# Nanobody substitutions against a TfoX family protein

Target, a TfoX family protein from Pseudomonadota: MPTKSAPPANRQFADYCCDLLSTQGPCVPKRMFGGWGIAIDGMTLAIIADVGGGEKLWLKGDEEARARFEAAGCERFTYQMKDRLASMGYYTAPEEAMDSQDAMRPWAQLALECALRARVAKPSKAAAKRAPARKPAAKASRKSPQASAKAKR

Starting nanobody, numbered sequentially along the chain: QVQLVESGGGLVQPGGSLRLSCAASGIKYDIYWVGWYRQAPGKQRELVARSIGYGNERYADSVKGRFTISRDNDKSTVYLQMNSLKPEDTAVYYCNIQELDPVTGDFRDSWGQGTQVTVSS

Predicted structure:
């Protein structure tokens, strides 16, 4: 008789991180090949991934928030390509933020602000097609039916 | 729409080698995870190998030291070199690419149709 096994170690970490971030609302973990995504209201708030330094929680940031993360000593999501380093706007929280919801709250709030900016700033599909940069396509809407419908051609 | 086409499968004797290829089209972003999964008859699909970049490869214990994942981003192609093949490696092998939208953080999960590998004398 198959019984539910205990969650894998990485699922336990994902559940813990969802709890830490839940001051911003109900967080939903979703499995991804390289780890986990953590979403709130269909927006990705954080990812859990190992890019060479061990599995870590990476909070959604952007260029506006970059200075705040870096001033606190947070690491930016970076991994080695064949001939260059690649990065994107995700950052660790300070170590103490991993200790409690209260310590994480200002960082979770910053991540939510960045996710909201990405959703609002998502241009039409035409603009995104011209730029390599990408945009939100969130289930907040399951991609906002009206914007997605027009932008998704 | 990312489209993935696997090739390179076939029938091979135990101890032989095969190189699987996965040609991708429609990749939009620089950051993506690549992986190979396999599914034997009556079993669930299992991870064989994955990579996000160079030096960050992970393998199932059953294939470590025998299989190597690699990719050529210029050709948008992912490879699985399979050496020292055993009958228990018989399965349909699937290529998987997950892209991360750098603006939204959303993931796109794309799968190939699969290629059969049969290891039999």
């Amino acid at each position: 008789m198959p019984t539910k096994s205990a969650p894998p170690a990485n699922r336990q970490f994902a559940d813990y991180c969802c709890d830490l971030l839940s001051t911003q609302g109900p967080c939903v973990p979703k499995r991804m090949f390289g780890g986990w995504g953590i979403a709130i209201d269909g927006m990705t708030l954080a990812i859990i991934a190992d890019v060479g330094g061990g599995e870590k929680l990476w909070l959604k940031g952007d260029e506006e928030a970059r200075a705040r993360f870096e001033a606190a000593g947070c690491e930016r999501f970076t991994y080695q390509m064949k001939d260059r380093l690649a990065s994107m706007g995700y950052y660790t929280a300070p170590e103490e933020a991993m200790d409690s919801q209260d310590a994480m709250r200002p960082w979770a709030q910053l991540a939510l602000e960045c996710a909201l900016r990405a959703r609002v700033a998502k241009p039409s599909k035409a603009a995104a097609k011209r730029a390599p940069a990408r945009k939100p396509a969130a289930k907040a809407s399951r991609k906002s039916p009206q914007a997605s419908a027009k932008a998704k051609r | 729409q990312v489209q993935l086409v696997e090739s390179g499968g076939g029938l091979v004797q135990p101890g032989g080698s095969l190189r699987l290829s996965c040609a991708a089209s429609g990749i939009k972003y620089d950051i993506y995870w690549v992986g190979w999964y396999r599914q034997a008859p009556g079993k669930q699909r299992e991870l064989v190998a994955r990579s996000i970049g160079y030096g960050n490869e992970r393998y199932a214990d059953s294939v470590k030291g025998r299989f190597t994942i690699s990719r050529d981003n210029d050709k948008s192609t992912v490879y699985l070199q399979m050496n020292s093949l055993k009958p228990e490696d018989t399965a349909v092998y699937y290529c998987n690419i997950q892209e991360l939208d750098p603006v939204t953080g959303d993931f796109r999960d794309s799968w190939g149709q699969g290629t059969q590998v049969t290891v039999s004398s």

All structures here, and every verdict on whether a change strengthens, weakens or maintains binding, come from computation rather than measurement.

Mutant 1. The starting nanobody is the first template, the best design so far. What does Y29F/F107I, in CDR1 and CDR3, do to it? Result: The mutant underperforms in silico and is discarded. Binder Y29 has no steady target contact, while F107 rests against target M32 and I47. Isoleucine may cover that hydrophobic patch less well, but the mutant cannot be placed reliably on the target, so the cause is uncertain.

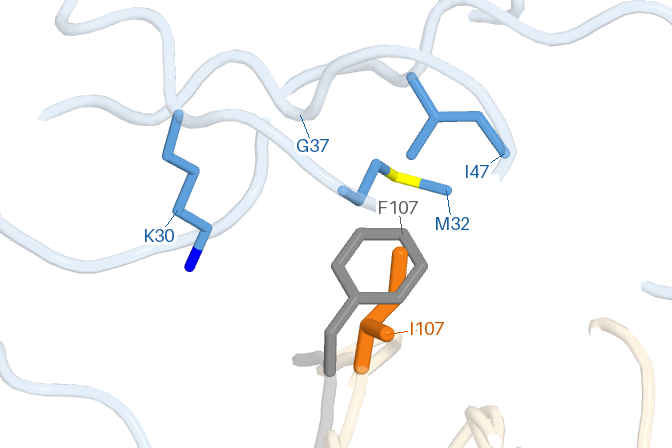
F107I near target M32 and I47, with the mutant overlaid on the earlier pose, the old side chain gray, the new one orange and target residues blue. Only one of the repeated predictions is pictured each time, with dashes for its possible hydrogen bonds; a bond that most other predictions lack is treated as absent in the text.

Mutant 2. How does Y54L/D106E, in CDR2 and CDR3, fare? Result: Predicted affinity falls, and the template stays. Binder Y54 makes a backbone-to-backbone hydrogen bond with target Q80 and lies against M81 and K82; binder D106 only grazes target G42 and T44. The mutant's binding mode is too uncertain to explain the loss.

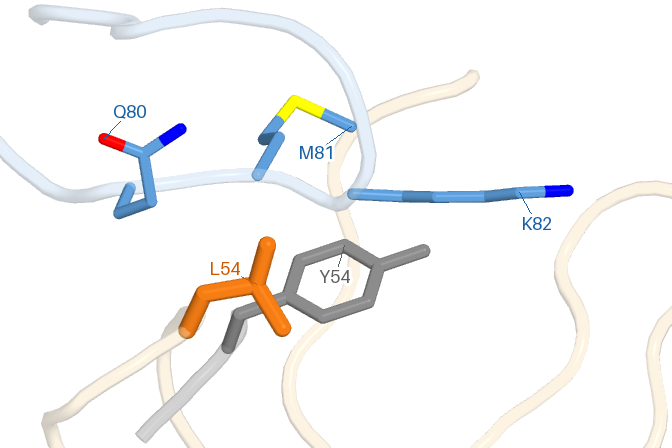
Y54L beside target Q80, M81 and K82.

Mutant 3. What follows from D30E/Y32P in CDR1? Result: The mutant is predicted to bind more tightly and becomes the template. The longer E30 keeps the salt bridge to target R84 and adds a hydrogen bond to Y79. Binder P32 sits against target Y79, which the tyrosine hardly reached. The pose shifts, and binder I31 loses target Y79 and M88. Either substitution could account for the gain.

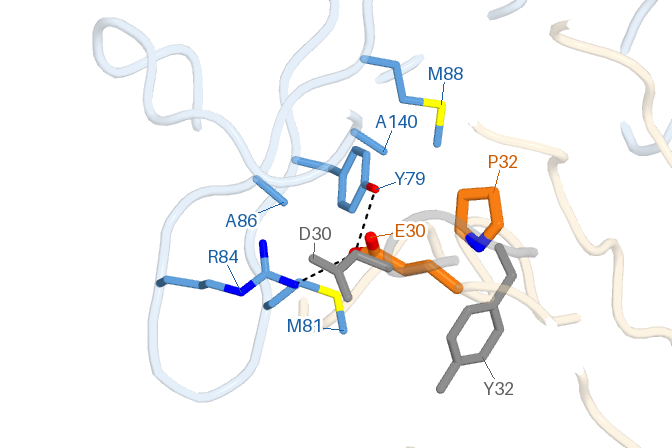
D30E/Y32P with target Y79, R84 and M88.

Mutant 4. What is the effect of W33F/N96S, in CDR1 and CDR3? Result: It outperforms the template in silico, and both substitutions carry forward. Binder F33 retains the tryptophan's contacts with target F33 and F77, trading I47 for M32 and M88. Binder S96 touches target F33, as the asparagine did. In the shifted pose, the binder's T104 backbone bonds to target K60, and its F107 reaches target M88. Smaller side chains may let the surfaces settle together, though their separate effects are unknown.

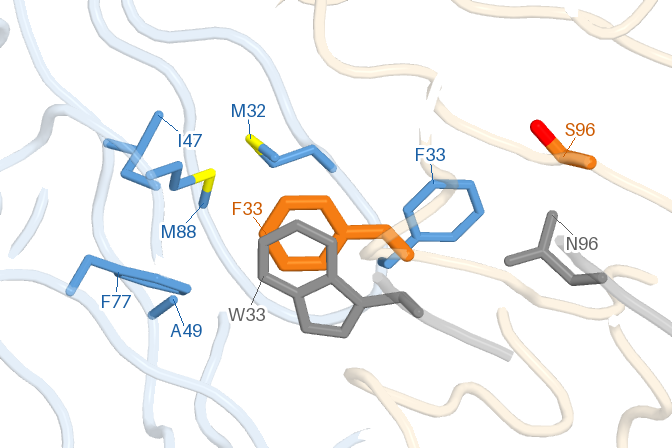
W33F/N96S with target M32, F33, I47, F77 and M88.

Mutant 5. What does L100Y do in CDR3? Result: Predicted affinity rises sharply, giving a new template. The leucine contacts only target M88. Tyrosine keeps that contact, extends to Y90 and hydrogen-bonds to the G89 backbone, while the pose adjusts and binder P32 gains target M88. This lone substitution earns the credit, probably because a ring with a hydroxyl serves both the nonpolar side chains and the polar backbone of this target loop.

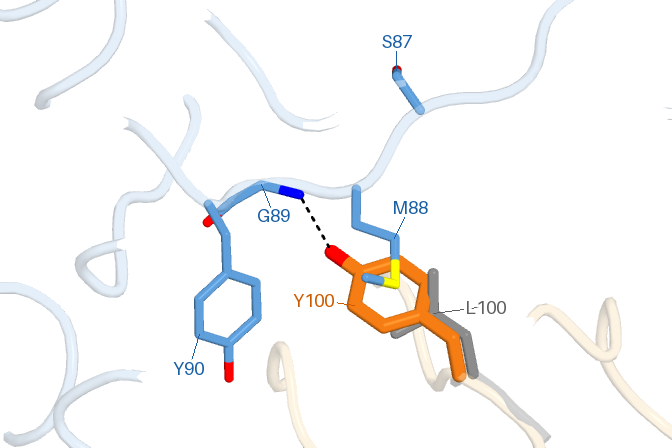
L100Y at target M88, G89 and Y90, with the old binder overlaid on the new pose.

Mutant 6. How does G53S in CDR2 affect binding? Result: It is expected to reduce affinity greatly and is dropped. Binder G53 just brushes target Y79, Q80 and M81. Serine presses against Y79 and Q80 and bonds to the Q80 backbone. However, the pose moves, and although binder Y54 gains side-on contact with target Q80, binder I52 loses target Y79. Even a small side chain may crowd this spot or disturb a loop shape that needs glycine.

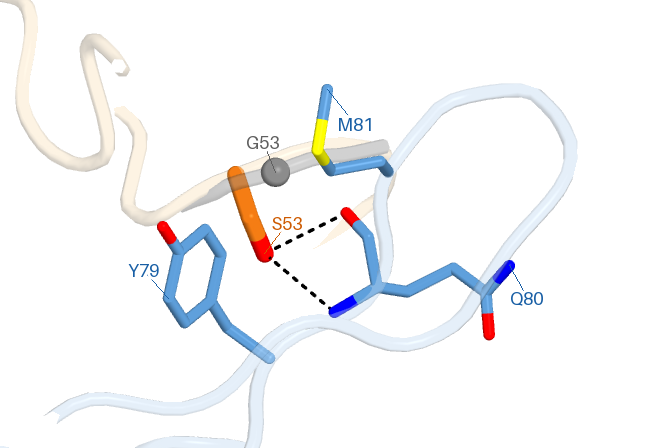
G53S beside target Y79, Q80 and M81.

Mutant 7. What comes of Y54W/G105Y, in CDR2 and CDR3? Result: Predicted affinity is about unchanged, so the template stands. Binder W54 reproduces the tyrosine's contacts. Y105 keeps its backbone bond to target Y90, meets K60, D62 and G89, and bonds to the E63 backbone. Binder N73 also reaches target K82. These gains may be offset as the pose shifts: binder Y100 loses target Y90, and binder T104 loses its bond to target K60.

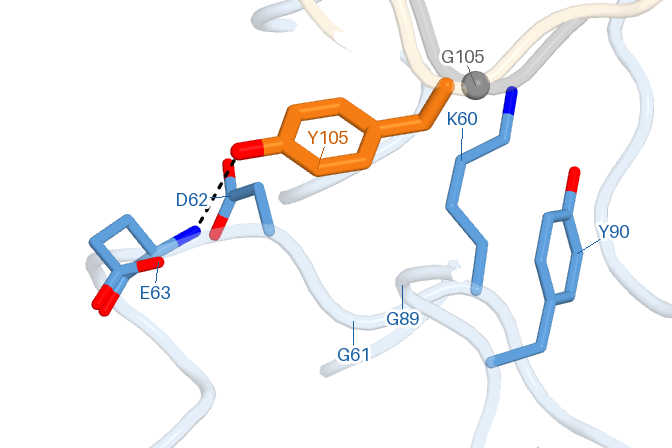
G105Y among target K60, D62, E63, G89 and Y90.

Mutant 8. How does Y54Q/F107W, in CDR2 and CDR3, compare? Result: It is predicted to bind far more weakly and is set aside. Binder Q54 keeps the bond to target Q80 and adds one to the K82 backbone, but leaves M81. W107 retains target M32, M88 and Y90 and gains a hydrogen bond to Y90, yet loses I47. Binder F33 also loses target M88. The larger ring may fit the hydrophobic patch poorly, although Q54 could contribute.

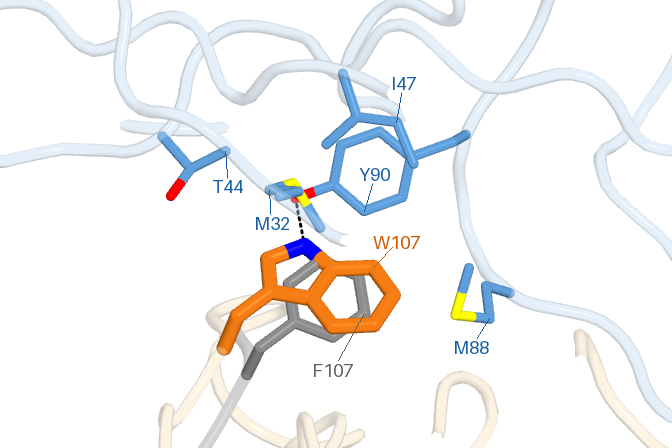
F107W with target M32, I47, M88 and Y90.

Mutant 9. What does Y54H do on its own in CDR2? Result: It performs on a par with the template in silico and is not adopted. Histidine preserves the backbone bond to target Q80 and the contacts with M81 and K82, and adds a hydrogen bond to the K82 backbone. That bond seems to bring little net benefit, perhaps because it replaces bonds to water.

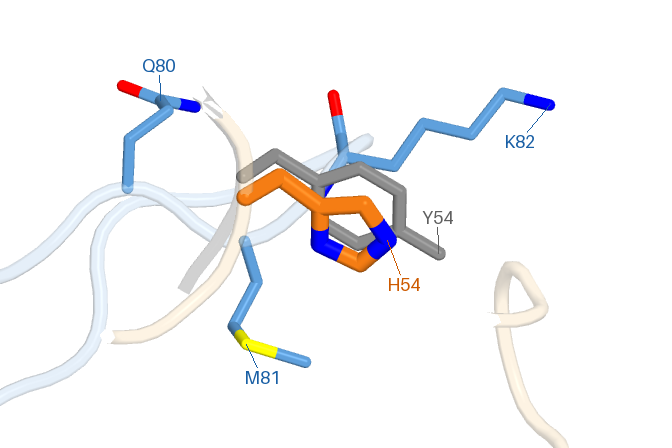
Y54H next to target Q80, M81 and K82.

Mutant 10. What happens with Y54F/N56M in CDR2? Result: Predicted affinity holds roughly level, and the template remains. Binder F54 keeps the tyrosine's contacts without its hydroxyl. M56 gives up the asparagine's hydrogen bonds to the backbone of target D50 and V51, lying against V51 and G52 instead. In the framework, binder L47 gains target G34 while binder Y37 loses target F33. The exchanges may simply balance.

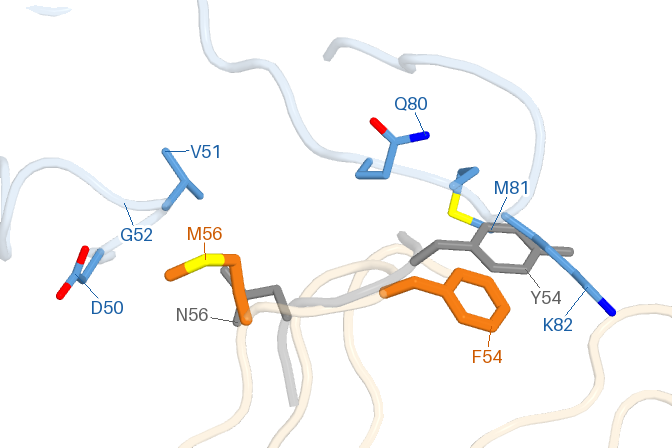
Y54F/N56M with target D50, V51, G52 and Q80 to K82.

Mutant 11. What is the outcome of Y54E/Q98L, in CDR2 and CDR3? Result: The pair is expected to enhance affinity and enters the template. Binder E54 keeps the tyrosine's contacts and adds a bond to the target K82 backbone. L98 touches target M32 and F33 just as glutamine did, but a nonpolar side chain plausibly suits them better. Binder F33 loses target M88 as the pose shifts. This mutant alone cannot apportion the gain.

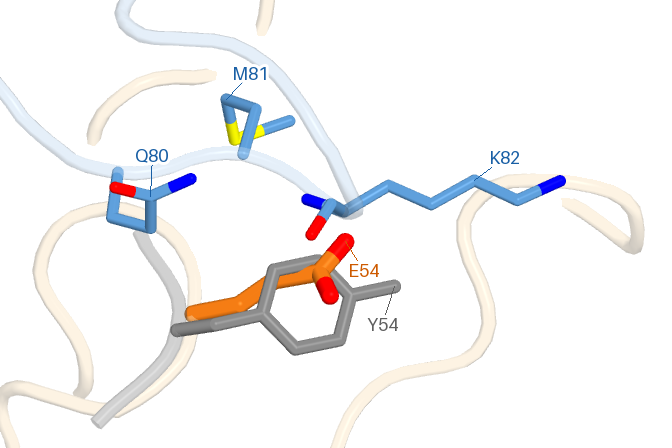
Y54E alongside target Q80, M81 and K82.

Mutant 12. How does P32I/L98W, in CDR1 and CDR3, perform? Result: Predicted affinity falls steeply, and neither substitution is kept. Binder I32 contacts target Y79 and M88, like the proline. W98 spreads beyond target M32 and F33 to G34, I47 and A49. The interface rearranges: binder F33 swaps target M32 for A49, and binder R50 moves its hydrogen bond from the target's F33 backbone to G34. Tryptophan may be too bulky, or proline's rigidity may be missed.

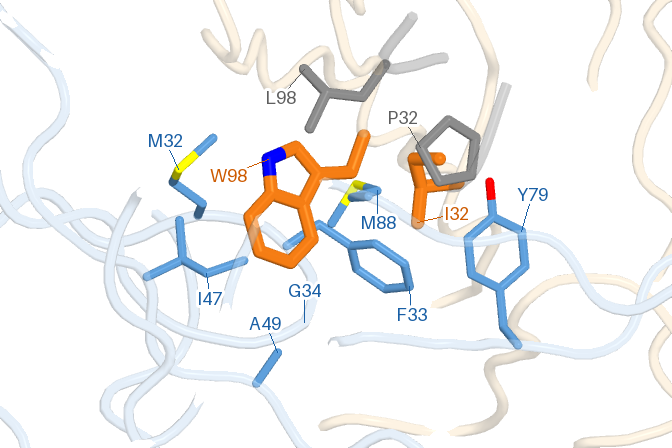
P32I/L98W with target M32, F33, I47, A49, Y79 and M88.

Mutant 13. What does I52F/L98N, in CDR2 and CDR3, bring? Result: It underperforms by a wide margin in silico and is rejected. Binder F52 adds target F33 to the isoleucine's V51, F77 and Y79. The short, polar N98 keeps target F33 but loses M32. Binder F33 also loses target M32, though binder F107 gains it. Binder Y37 loses its bond to the target F33 backbone, and binder R50 stops leaning on that residue. Crowding at 52, polarity at 98 or both may be responsible.

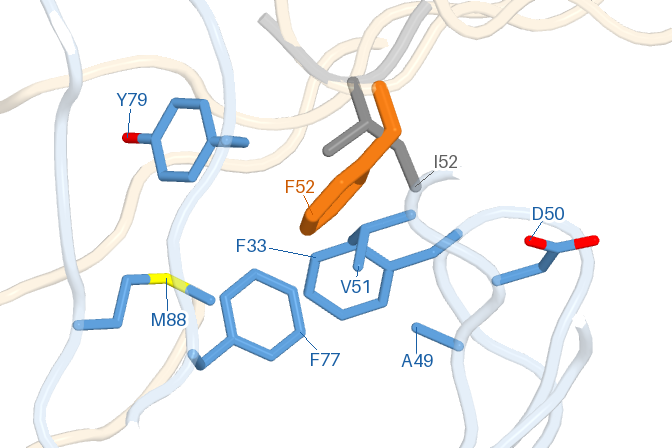
I52F with target F33, V51, F77 and Y79.

Mutant 14. What is the effect of R58K/Y100L, in CDR2 and CDR3? Result: Much weaker binding is predicted, so the template stays. Binder K58 preserves the salt bridge to target D50 but not the arginine's snug fit against it. L100 keeps target M88 while losing Y90 and the G89 backbone bond, and binder P32 loses target M88. This undoes the substitution in mutant 5, making Y100L the likely main cause.

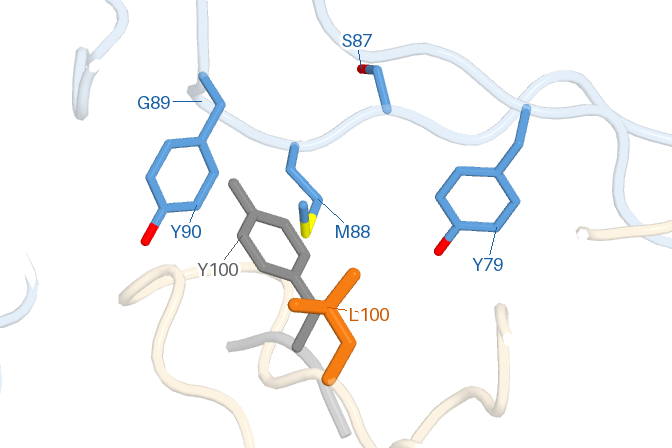
Y100L at target M88, G89 and Y90.

Mutant 15. How does G35P/R50E, in CDR1 and CDR2, fare? Result: It is expected to reduce affinity and is not retained. Binder P35 meets target F33, which glycine scarcely touched. E50 still contacts that residue but bonds to the target's G34 backbone rather than F33's. Binder Y37 and S96 both lose their contact with target F33. Proline may distort the binder's strand, or the reversed charge may be unwelcome near target D50.

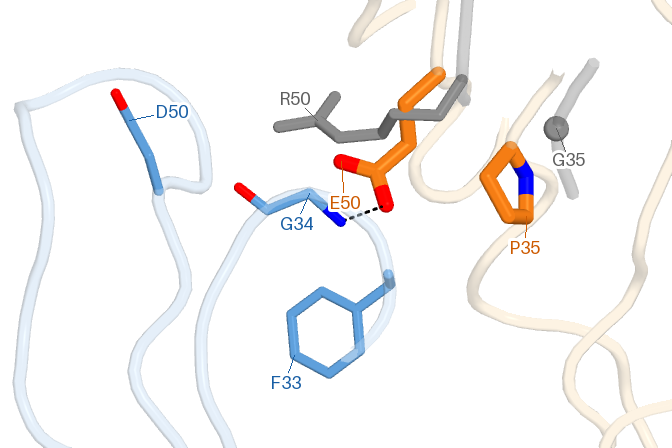
G35P/R50E with target F33, G34 and D50.

Mutant 16. What does E54Y, restoring the original CDR2 residue, do? Result: Predicted affinity stays about the same, and E54 remains. Tyrosine keeps the bond to target Q80 and the contacts with M81 and K82, losing the K82 backbone bond; binder R58 gains a bond to the target G34 backbone. Since this reversal matters so little, Q98L probably supplied the gain in mutant 11.

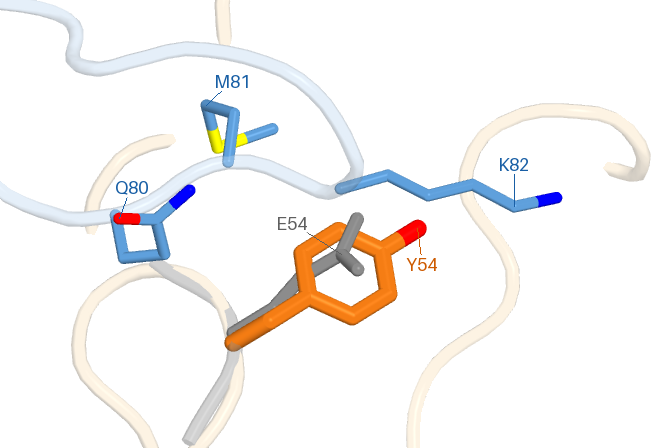
E54Y beside target Q80, M81 and K82.

The best design overall is mutant 11, carrying D30E/Y32P/W33F/Y54E/N96S/Q98L/L100Y. Its interface is modelled with confidence, and it is predicted to bind far more tightly than the starting nanobody.

Final sequence: QVQLVESGGGLVQPGGSLRLSCAASGIKYEIPFVGWYRQAPGKQRELVARSIGEGNERYADSVKGRFTISRDNDKSTVYLQMNSLKPEDTAVYYCSILEYDPVTGDFRDSWGQGTQVTVSS

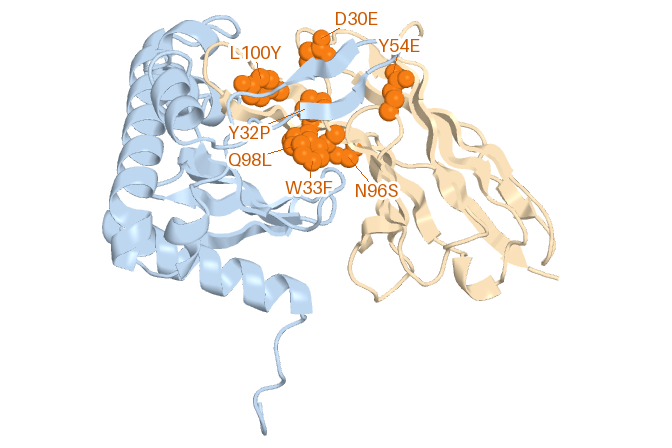
The final complex, with the target pale blue, the binder pale orange and side chains that differ from the start shown as orange spheres.

For this target, the predictions most clearly favor tyrosine at binder position 100, covering target M88 and Y90 and bonding to the G89 backbone. They also favor moderately sized hydrophobic side chains: binder F33 and L98 against target M32 and F33, binder F107 against target I47, M88 and Y90, binder I52 against target V51, F77 and Y79, and binder P32 against target Y79 and M88. Most of these preferences are inferred from paired substitutions.

Polar contacts complete the modelled interface. Binder Y37 and R50 bond to the target F33 backbone, and binder E30, R58 and D106 form salt bridges with target R84, D50 and K60/K122, respectively. Binder position 54 holds target Q80 through its backbone and accepts several aromatic residues or glutamate.

The predictions argue against serine in place of binder G53 and leucine at 100. Less certainly, they disfavor tryptophan or asparagine at 98, tryptophan or isoleucine at 107, phenylalanine at 52, and G35P/R50E. They favor a close fit around target M32, F33 and M88 over added contacts that displace the rest of the interface.